Researcher: The target is an Spx/MgsR family transcriptional regulator from Gammaproteobacteria, and the binder is a nanobody.

Target: MTITLYGINNCDTVKKAMKWLDNAGIEYTFHDYKKAGLSESLFDEFASNIALDVLINKRSTTYRNLSDDVKAQFSLSTITPEVLAQPTLLKRPIMHMNGNYKVGFKAADYQEYFDNA

Starting nanobody: QVKLEESGGGLVQAGGSLRLSCAASGSTLSTYLIGWFRQAPGKEREFVADIRWSSGSTYYADSVKGRFTIYRDNYKNTVYLQMNSLKPEDTAVYYCNAYDDNSQEDYWGQGTQVTVSS

Folding the sequences together gives this model.
Amino acid sequence: MTITLYGINNCDTVKKAMKWLDNAGIEYTFHDYKKAGLSESLFDEFASNIALDVLINKRSTTYRNLSDDVKAQFSLSTITPEVLAQPTLLKRPIMHMNGNYKVGFKAADYQEYFDNA
Amino acid sequence: QVKLEESGGGLVQAGGSLRLSCAASGSTLSTYLIGWFRQAPGKEREFVADIRWSSGSTYYADSVKGRFTIYRDNYKNTVYLQMNSLKPEDTAVYYCNAYDDNSQEDYWGQGTQVTVSS
């Protein structure tokens, strides 16, 4: 059983998720995809398990500055090159546990998830 | 920490108009997108519109473009959603949302009901 938290270390919400896991005594690996990079295979894994509308931060300035063609033809094929070039397009954090993925952090959601594990 | 208080919901006939208000307090708004999501019974919560506080830049869901207008009052720390040409499909609970794009942290209001009758 392996728990991995993905995100960017200096993001406040990512820090809150890590603090919550630490306080709960849950072991996990942190993968900073800005520092360690975001491989195409990792992104493909996210997209296979998380709806693209959930995974991609359409509220970001980065997304809203994308070409009209990319936004109009929003799909795995059109968005993948953009995400690999600018991983900040992903919502964060992403938590993987036992083949399940959770996007974002709310303490109540994490509590409910681990209570049912 | 941001607190949000919505108002302005109600019952209106199709083709009518309503204006929703969201008063924000408790934090500096300069890094926030403030806007609206809605949730109809049995459906997922969906994005409606937001405004970037610092620039005034707006963004709309396709389903509301041309009918809804979002704007802010910097003096009152309030965001308004003017909803015109309302359709029964616009019936939902409307939630104000404040979102910090850098941290990806958000805050939600309690919601206000909008009901559009045919």

Where is the site?

Modeller: It spans helix and loop residues around the target's Thr13, Arg59, Thr61 and Arg92. Numbering runs sequentially along each chain, without an antibody scheme. All structures and binding changes here are computed, not measured. Each design is compared with the template, the best design so far.

Researcher: What happens with Arg52 to Val and Tyr59 to Glu in CDR2?

Modeller: This design is predicted to bind more tightly and becomes the template. Val52 trades arginine's hydrogen bond to target Thr61 for packing against Thr61 and Arg64. Glu59 keeps tyrosine's contact with Arg64 and adds a salt bridge. Target Arg59 also switches salt-bridge partners, from binder Asp50 to Asp106. Less positive charge plausibly suits this arginine-rich patch, though neither mutation is isolated.

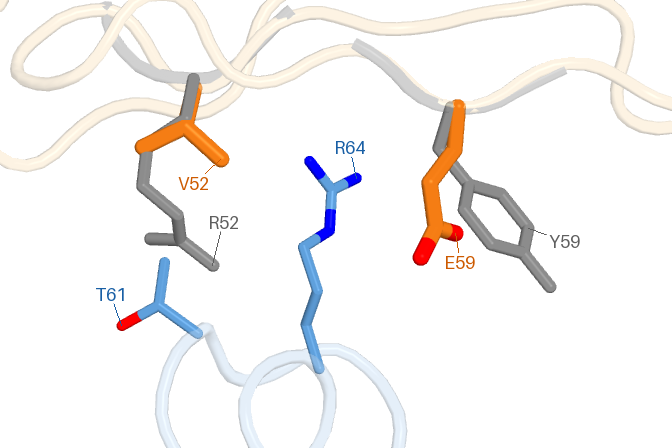
Arg52 to Val and Tyr59 to Glu beside target Thr61 and Arg64, with the old binder overlaid on the new pose, old side chains gray, new ones orange and target residues blue. In every panel, a dashed line is a polar contact in that particular model; the description keeps to bonds found in a majority of the models.

Researcher: And Leu33 to Ile in CDR1, with Asn102 to Trp and Asp106 to Glu in CDR3?

Modeller: Predicted binding is tighter, so all three enter the template. Trp102 keeps the backbone hydrogen bond to target Arg92, while its large ring reaches Ile8, Asn10 and Cys11, and it hydrogen-bonds to Asn10's backbone. Ile33 and Glu106 preserve contacts with target Thr61 and Arg59, respectively.

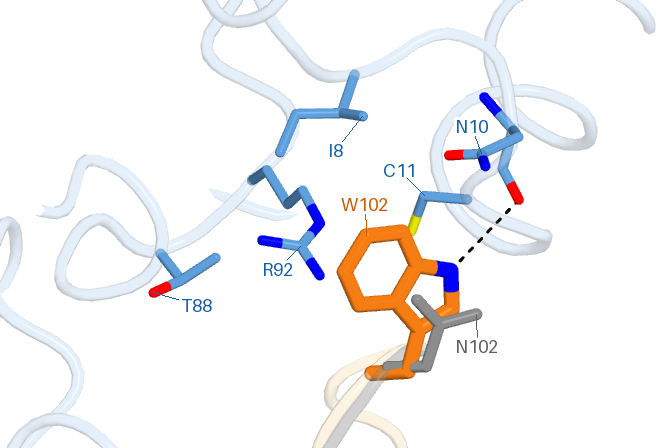
Asn102 to Trp near target Ile8, Asn10, Cys11 and Arg92.

Researcher: What about Asp101 to Glu in CDR3?

Modeller: It is predicted to bind more weakly, so Asp stays. Hydrogen bonds to target Thr61 survive, but packing against Ser60 goes, suggesting the longer side chain fits less snugly.

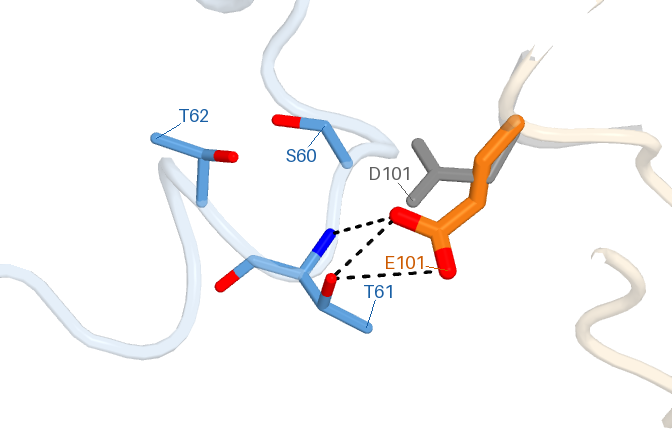
Asp101 to Glu near target Ser60 and Thr61.

Researcher: Glu105 to Trp, also in CDR3?

Modeller: The model predicts weaker binding. Tryptophan still hydrogen-bonds to target Thr13 and rests against it, but a neutral ring cannot keep the salt bridge to Lys16.

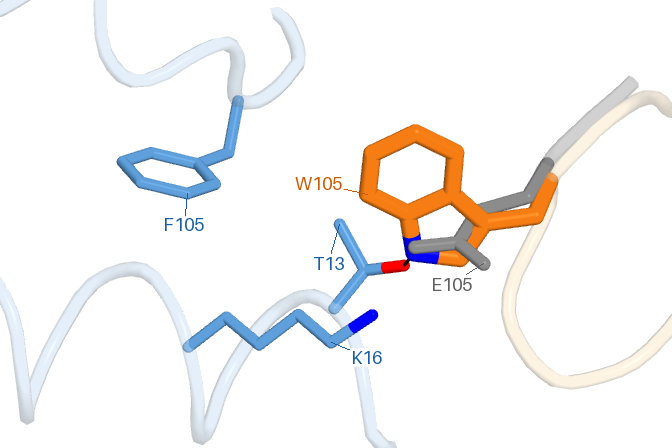
Glu105 to Trp near target Thr13 and Lys16.

Researcher: Trp102 to Leu with Glu106 to Tyr?

Modeller: This pair is predicted to bind much more weakly. Leucine retains only the backbone bond to target Arg92, and tyrosine lies against Arg59 without a salt bridge. Either loss could matter.

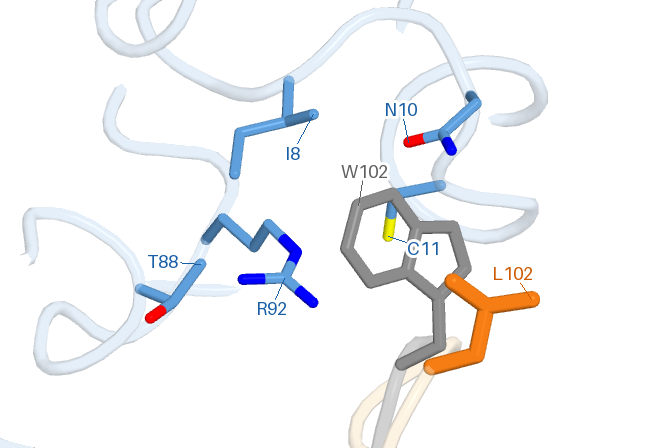
Trp102 to Leu near target Ile8, Asn10 and Cys11.

Researcher: How about Asp50 to Val in CDR2, with Tyr99 to Lys and Ser103 to Glu in CDR3?

Modeller: Binding is predicted to be far weaker, and the pose is too uncertain to describe new contacts. In the template, Asp50 pairs with target Arg64, Tyr99 engages Asn57 and Arg59, and Ser103's backbone bonds to Thr13.

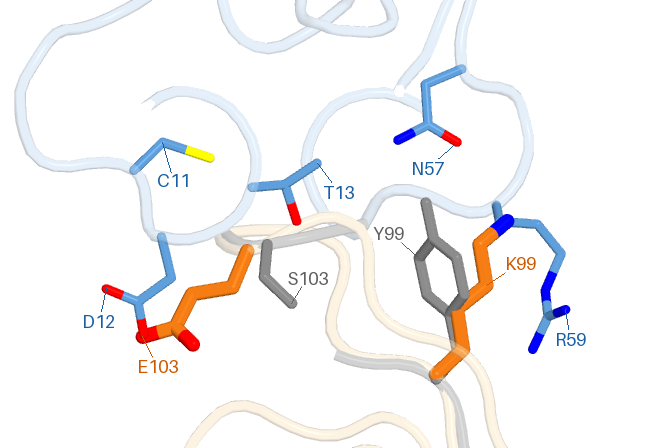
Tyr99 to Lys and Ser103 to Glu, overlaid on the template's pose, near target Thr13, Asn57 and Arg59.

Researcher: Asp101 to Gly?

Modeller: That is predicted to bind much more weakly. Lacking a side chain, glycine only grazes the target, and the hydrogen bonds to Thr61 disappear. Binder Ile33 also leaves Thr61 and Trp102 loses its bond to target Asn10, so aspartate may position its neighbours.

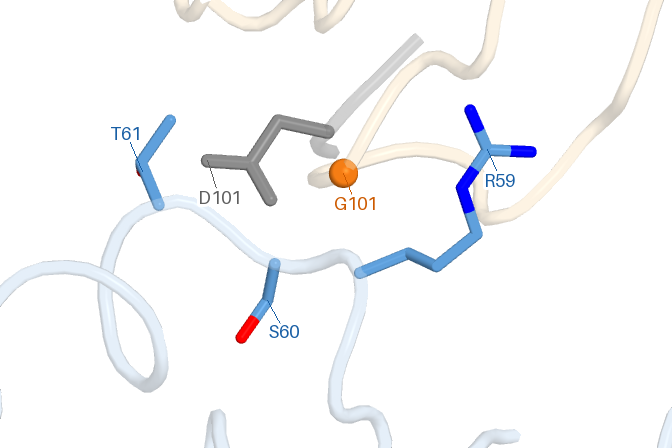
Asp101 to Gly near target Arg59, Ser60 and Thr61.

Researcher: Tyr99 to Arg, Ser103 to Thr and Glu106 to Asp?

Modeller: Predicted binding is much weaker, with no reliable placement of the nanobody. Putting a positive charge where tyrosine meets target Arg59 could be unfavorable, but the mutations cannot be separated.

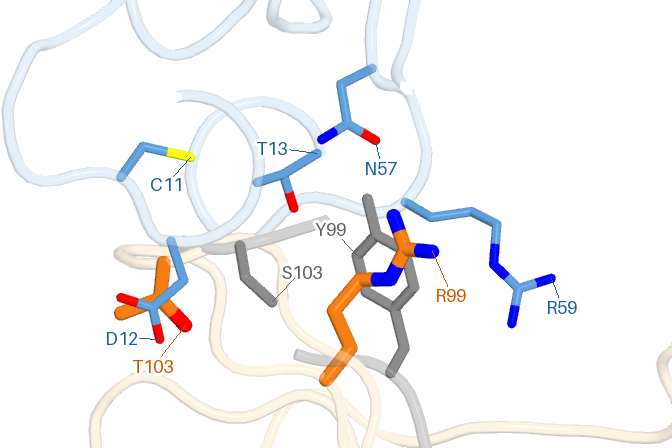
Tyr99 to Arg and Ser103 to Thr near target Thr13, Asn57 and Arg59.

Researcher: What does Ser103 to Asn do?

Modeller: It is predicted to bind more tightly and joins the template. The backbone bond to target Thr13 remains, while asparagine nestles against Asp12 and hydrogen-bonds to its backbone. The amide probably supplies reach that serine lacks.

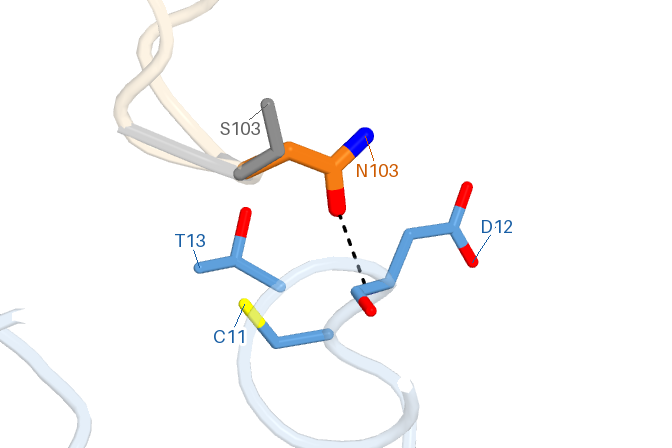
Ser103 to Asn near target Asp12 and Thr13.

Researcher: Trp102 to Asp?

Modeller: Weaker binding is predicted. The backbone bond to target Arg92 persists, but the small, charged side chain gives up the contacts with Ile8 and Asn10. This lone mutation supports a role for the ring.

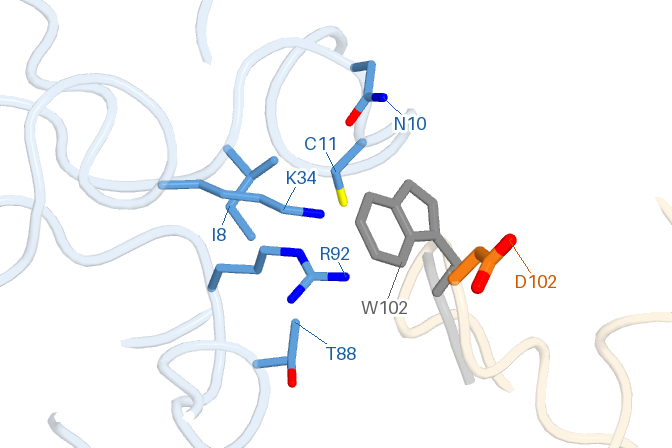
Trp102 to Asp near target Ile8, Asn10 and Arg92.

Researcher: Glu59 to Asp with Tyr99 to Trp?

Modeller: Together they are predicted to bind far more weakly. The shorter Asp59 hardly reaches target Arg64 and loses the salt bridge. Trp99 still lies against target Arg59 but lacks the hydrogen bond to Asn57.

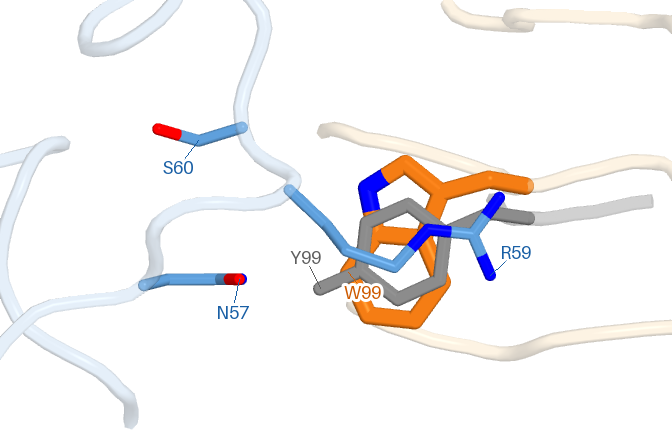
Tyr99 to Trp near target Asn57 and Arg59.

Researcher: And Tyr99 to His?

Modeller: It is predicted to bind much more weakly. Histidine keeps contact with target Arg59 but loses the bond to Asn57, perhaps because it cannot reach as far as tyrosine's hydroxyl.

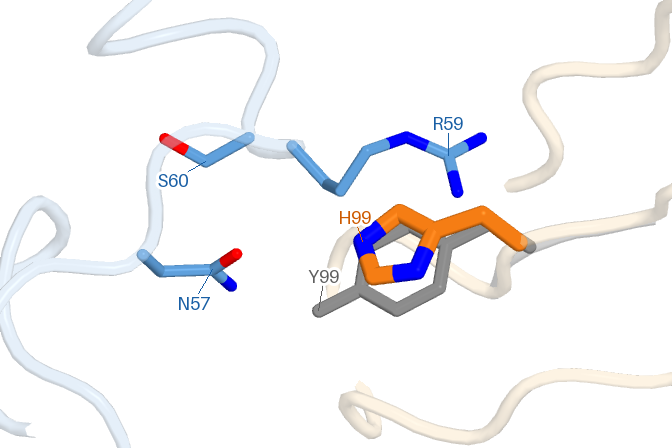
Tyr99 to His near target Asn57 and Arg59.

Researcher: Ile33 to Lys, Val52 to Ser and Trp102 to Asn?

Modeller: The prediction is far weaker binding. Lys33 trades packing against target Thr61 for a bond to Arg59's backbone, and brings positive charge near Arg64. Ser52 makes no lasting contact, and Asn102 keeps only its backbone bond to target Arg92.

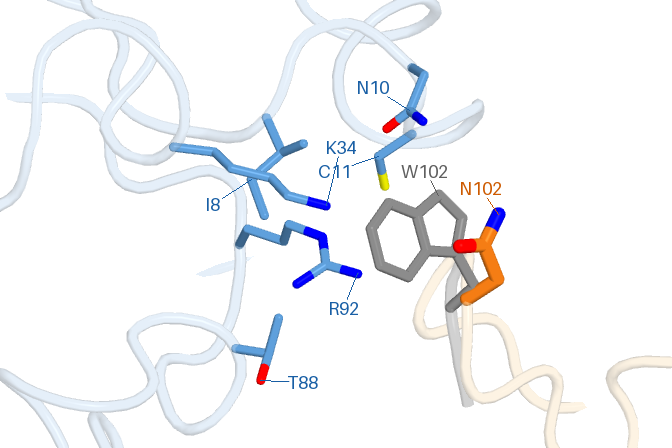
Trp102 to Asn near target Ile8, Asn10 and Arg92.

Researcher: Asp50 to Tyr, Glu59 to Tyr and Glu105 to Gln?

Modeller: This design is predicted to bind much more weakly. The tyrosines touch target Arg64 without salt bridges, and binder Val52 loses contact with it. Gln105 keeps the bond to target Thr13 but not the charge pairing with Lys16. Neutral contacts seem poor substitutes here.

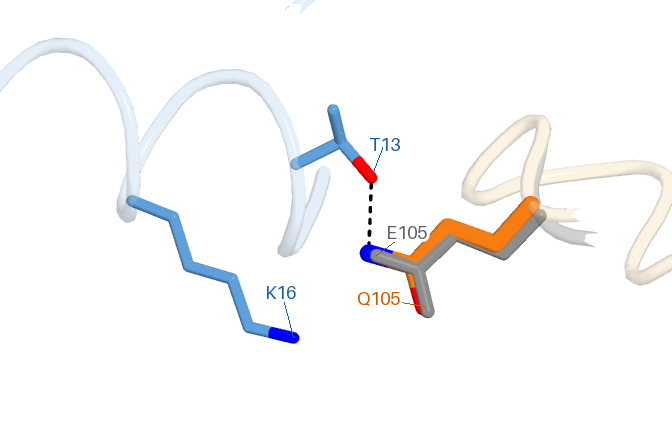
Glu105 to Gln near target Thr13 and Lys16.

Researcher: Asn103 to Ile with Gln104 to Phe in CDR3?

Modeller: Much weaker binding is predicted, and the pose is unreliable. The template's amides hydrogen-bond to the target backbone, Asn103 at Asp12 and Gln104 at Leu90 and Arg92. Nonpolar side chains cannot do that.

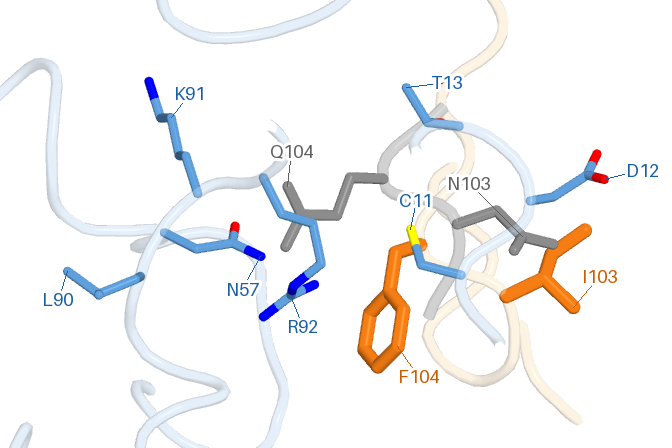
Asn103 to Ile and Gln104 to Phe near target Asp12, Leu90 and Arg92.

Researcher: Ile33 to Asn, Tyr99 to Gly and Glu105 to Ile?

Modeller: These are predicted to bind far more weakly, with the complex too uncertain to interpret. They replace side chains that meet target Thr61, Asn57, Arg59 and Lys16, so no single cause stands out.

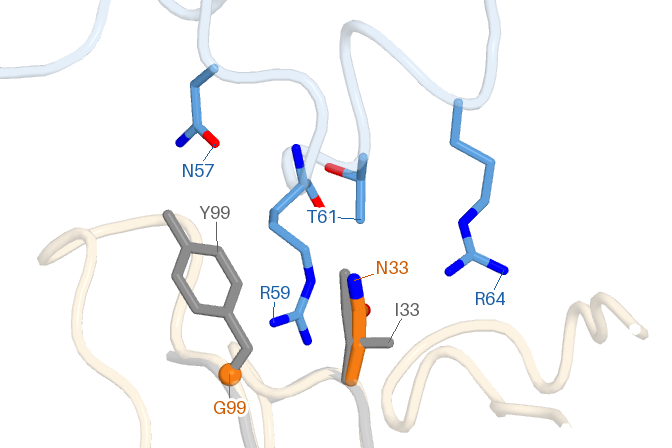
Ile33 to Asn and Tyr99 to Gly, overlaid on the template's pose, near target Asn57, Arg59 and Thr61.

Researcher: Ile33 to Asp?

Modeller: Predicted binding is much weaker. Aspartate gains a salt bridge to target Arg64, but both it and binder Val52 lose packing against Thr61, and binder Glu59 loses packing against Arg64. The new charge pair apparently cannot repay that lost fit.

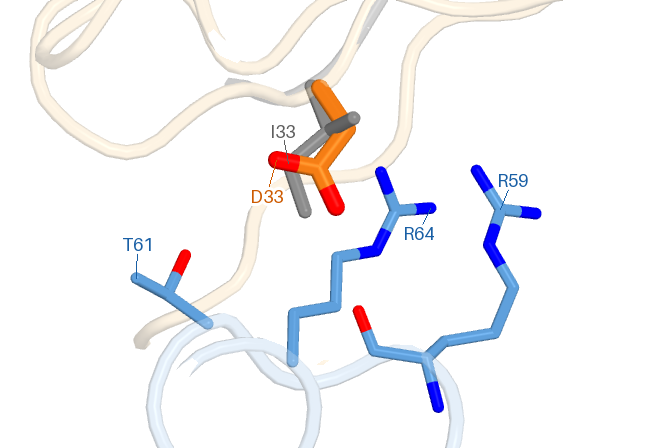
Ile33 to Asp near target Thr61 and Arg64.

Researcher: Ile33 to Val, Val52 to Lys and Asp101 to Glu?

Modeller: The combination is predicted to bind far more weakly. The smaller Val33 only brushes target Thr61, Lys52 hydrogen-bonds to Thr61 but leaves Arg64, and Glu101 again loses contact with Ser60.

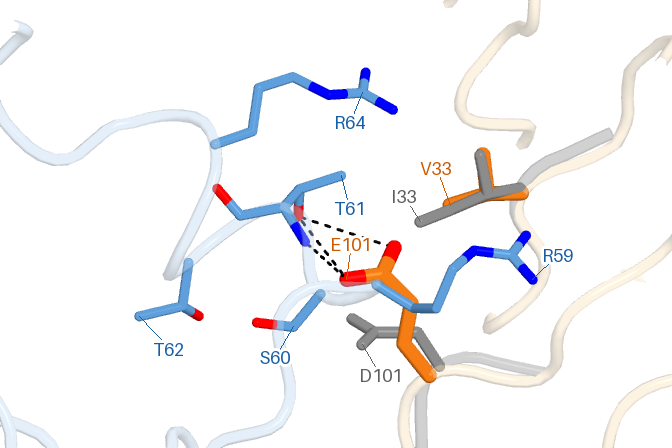
Ile33 to Val and Asp101 to Glu near target Ser60, Thr61 and Arg64.

Researcher: Tyr99 to Trp by itself?

Modeller: It is predicted to bind much more weakly. Like histidine, tryptophan keeps contact with target Arg59 and loses the bond to Asn57, suggesting that an aromatic ring alone is insufficient.

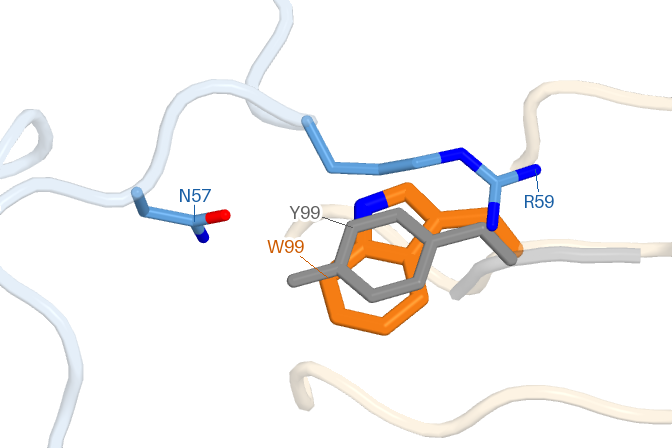
Tyr99 to Trp near target Asn57 and Arg59.

Researcher: Which design is best overall?

Modeller: The template carrying Ile33, Val52, Glu59, Trp102, Asn103 and Glu106. It is predicted to bind much more tightly than the starting nanobody, with a confidently modelled interface.

Final nanobody: QVKLEESGGGLVQAGGSLRLSCAASGSTLSTYIIGWFRQAPGKEREFVADIVWSSGSTEYADSVKGRFTIYRDNYKNTVYLQMNSLKPEDTAVYYCNAYDDWNQEEYWGQGTQVTVSS

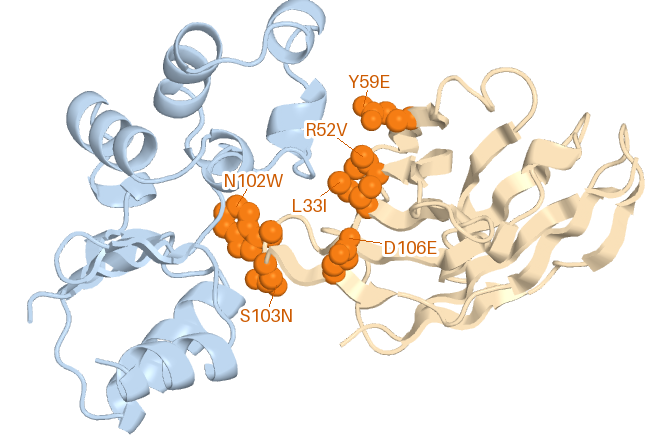
The final complex, with the target pale blue, the binder pale orange and side chains that differ from the start as orange spheres.

Researcher: What does this target want from a binder?

Modeller: The predictions favor acids facing its positive residues: binder Asp50 and Glu59 at target Arg64, Glu105 at Lys16, and Glu106 at Arg59. They also favor nonpolar packing from binder Ile33 and Val52 around target Thr61, and a large Trp102 against Ile8 and Asn10. Support for positions 50, 52, 59 and 106 comes only from combined mutations.

CDR3's hydrogen bonds appear to need the right length and shape: binder Tyr99 for target Asn57, Asp101 for Thr61, Asn103 for Asp12's backbone, and Gln104 for the backbone of Leu90 and Arg92. Binder Asn97 also bonds to target Arg59, but is never varied.

The predictions argue against replacing Tyr99 or Asp101, shrinking Trp102, neutralizing the acids, adding positive charge near the target's arginines, or sacrificing packing at position 33 for a salt bridge.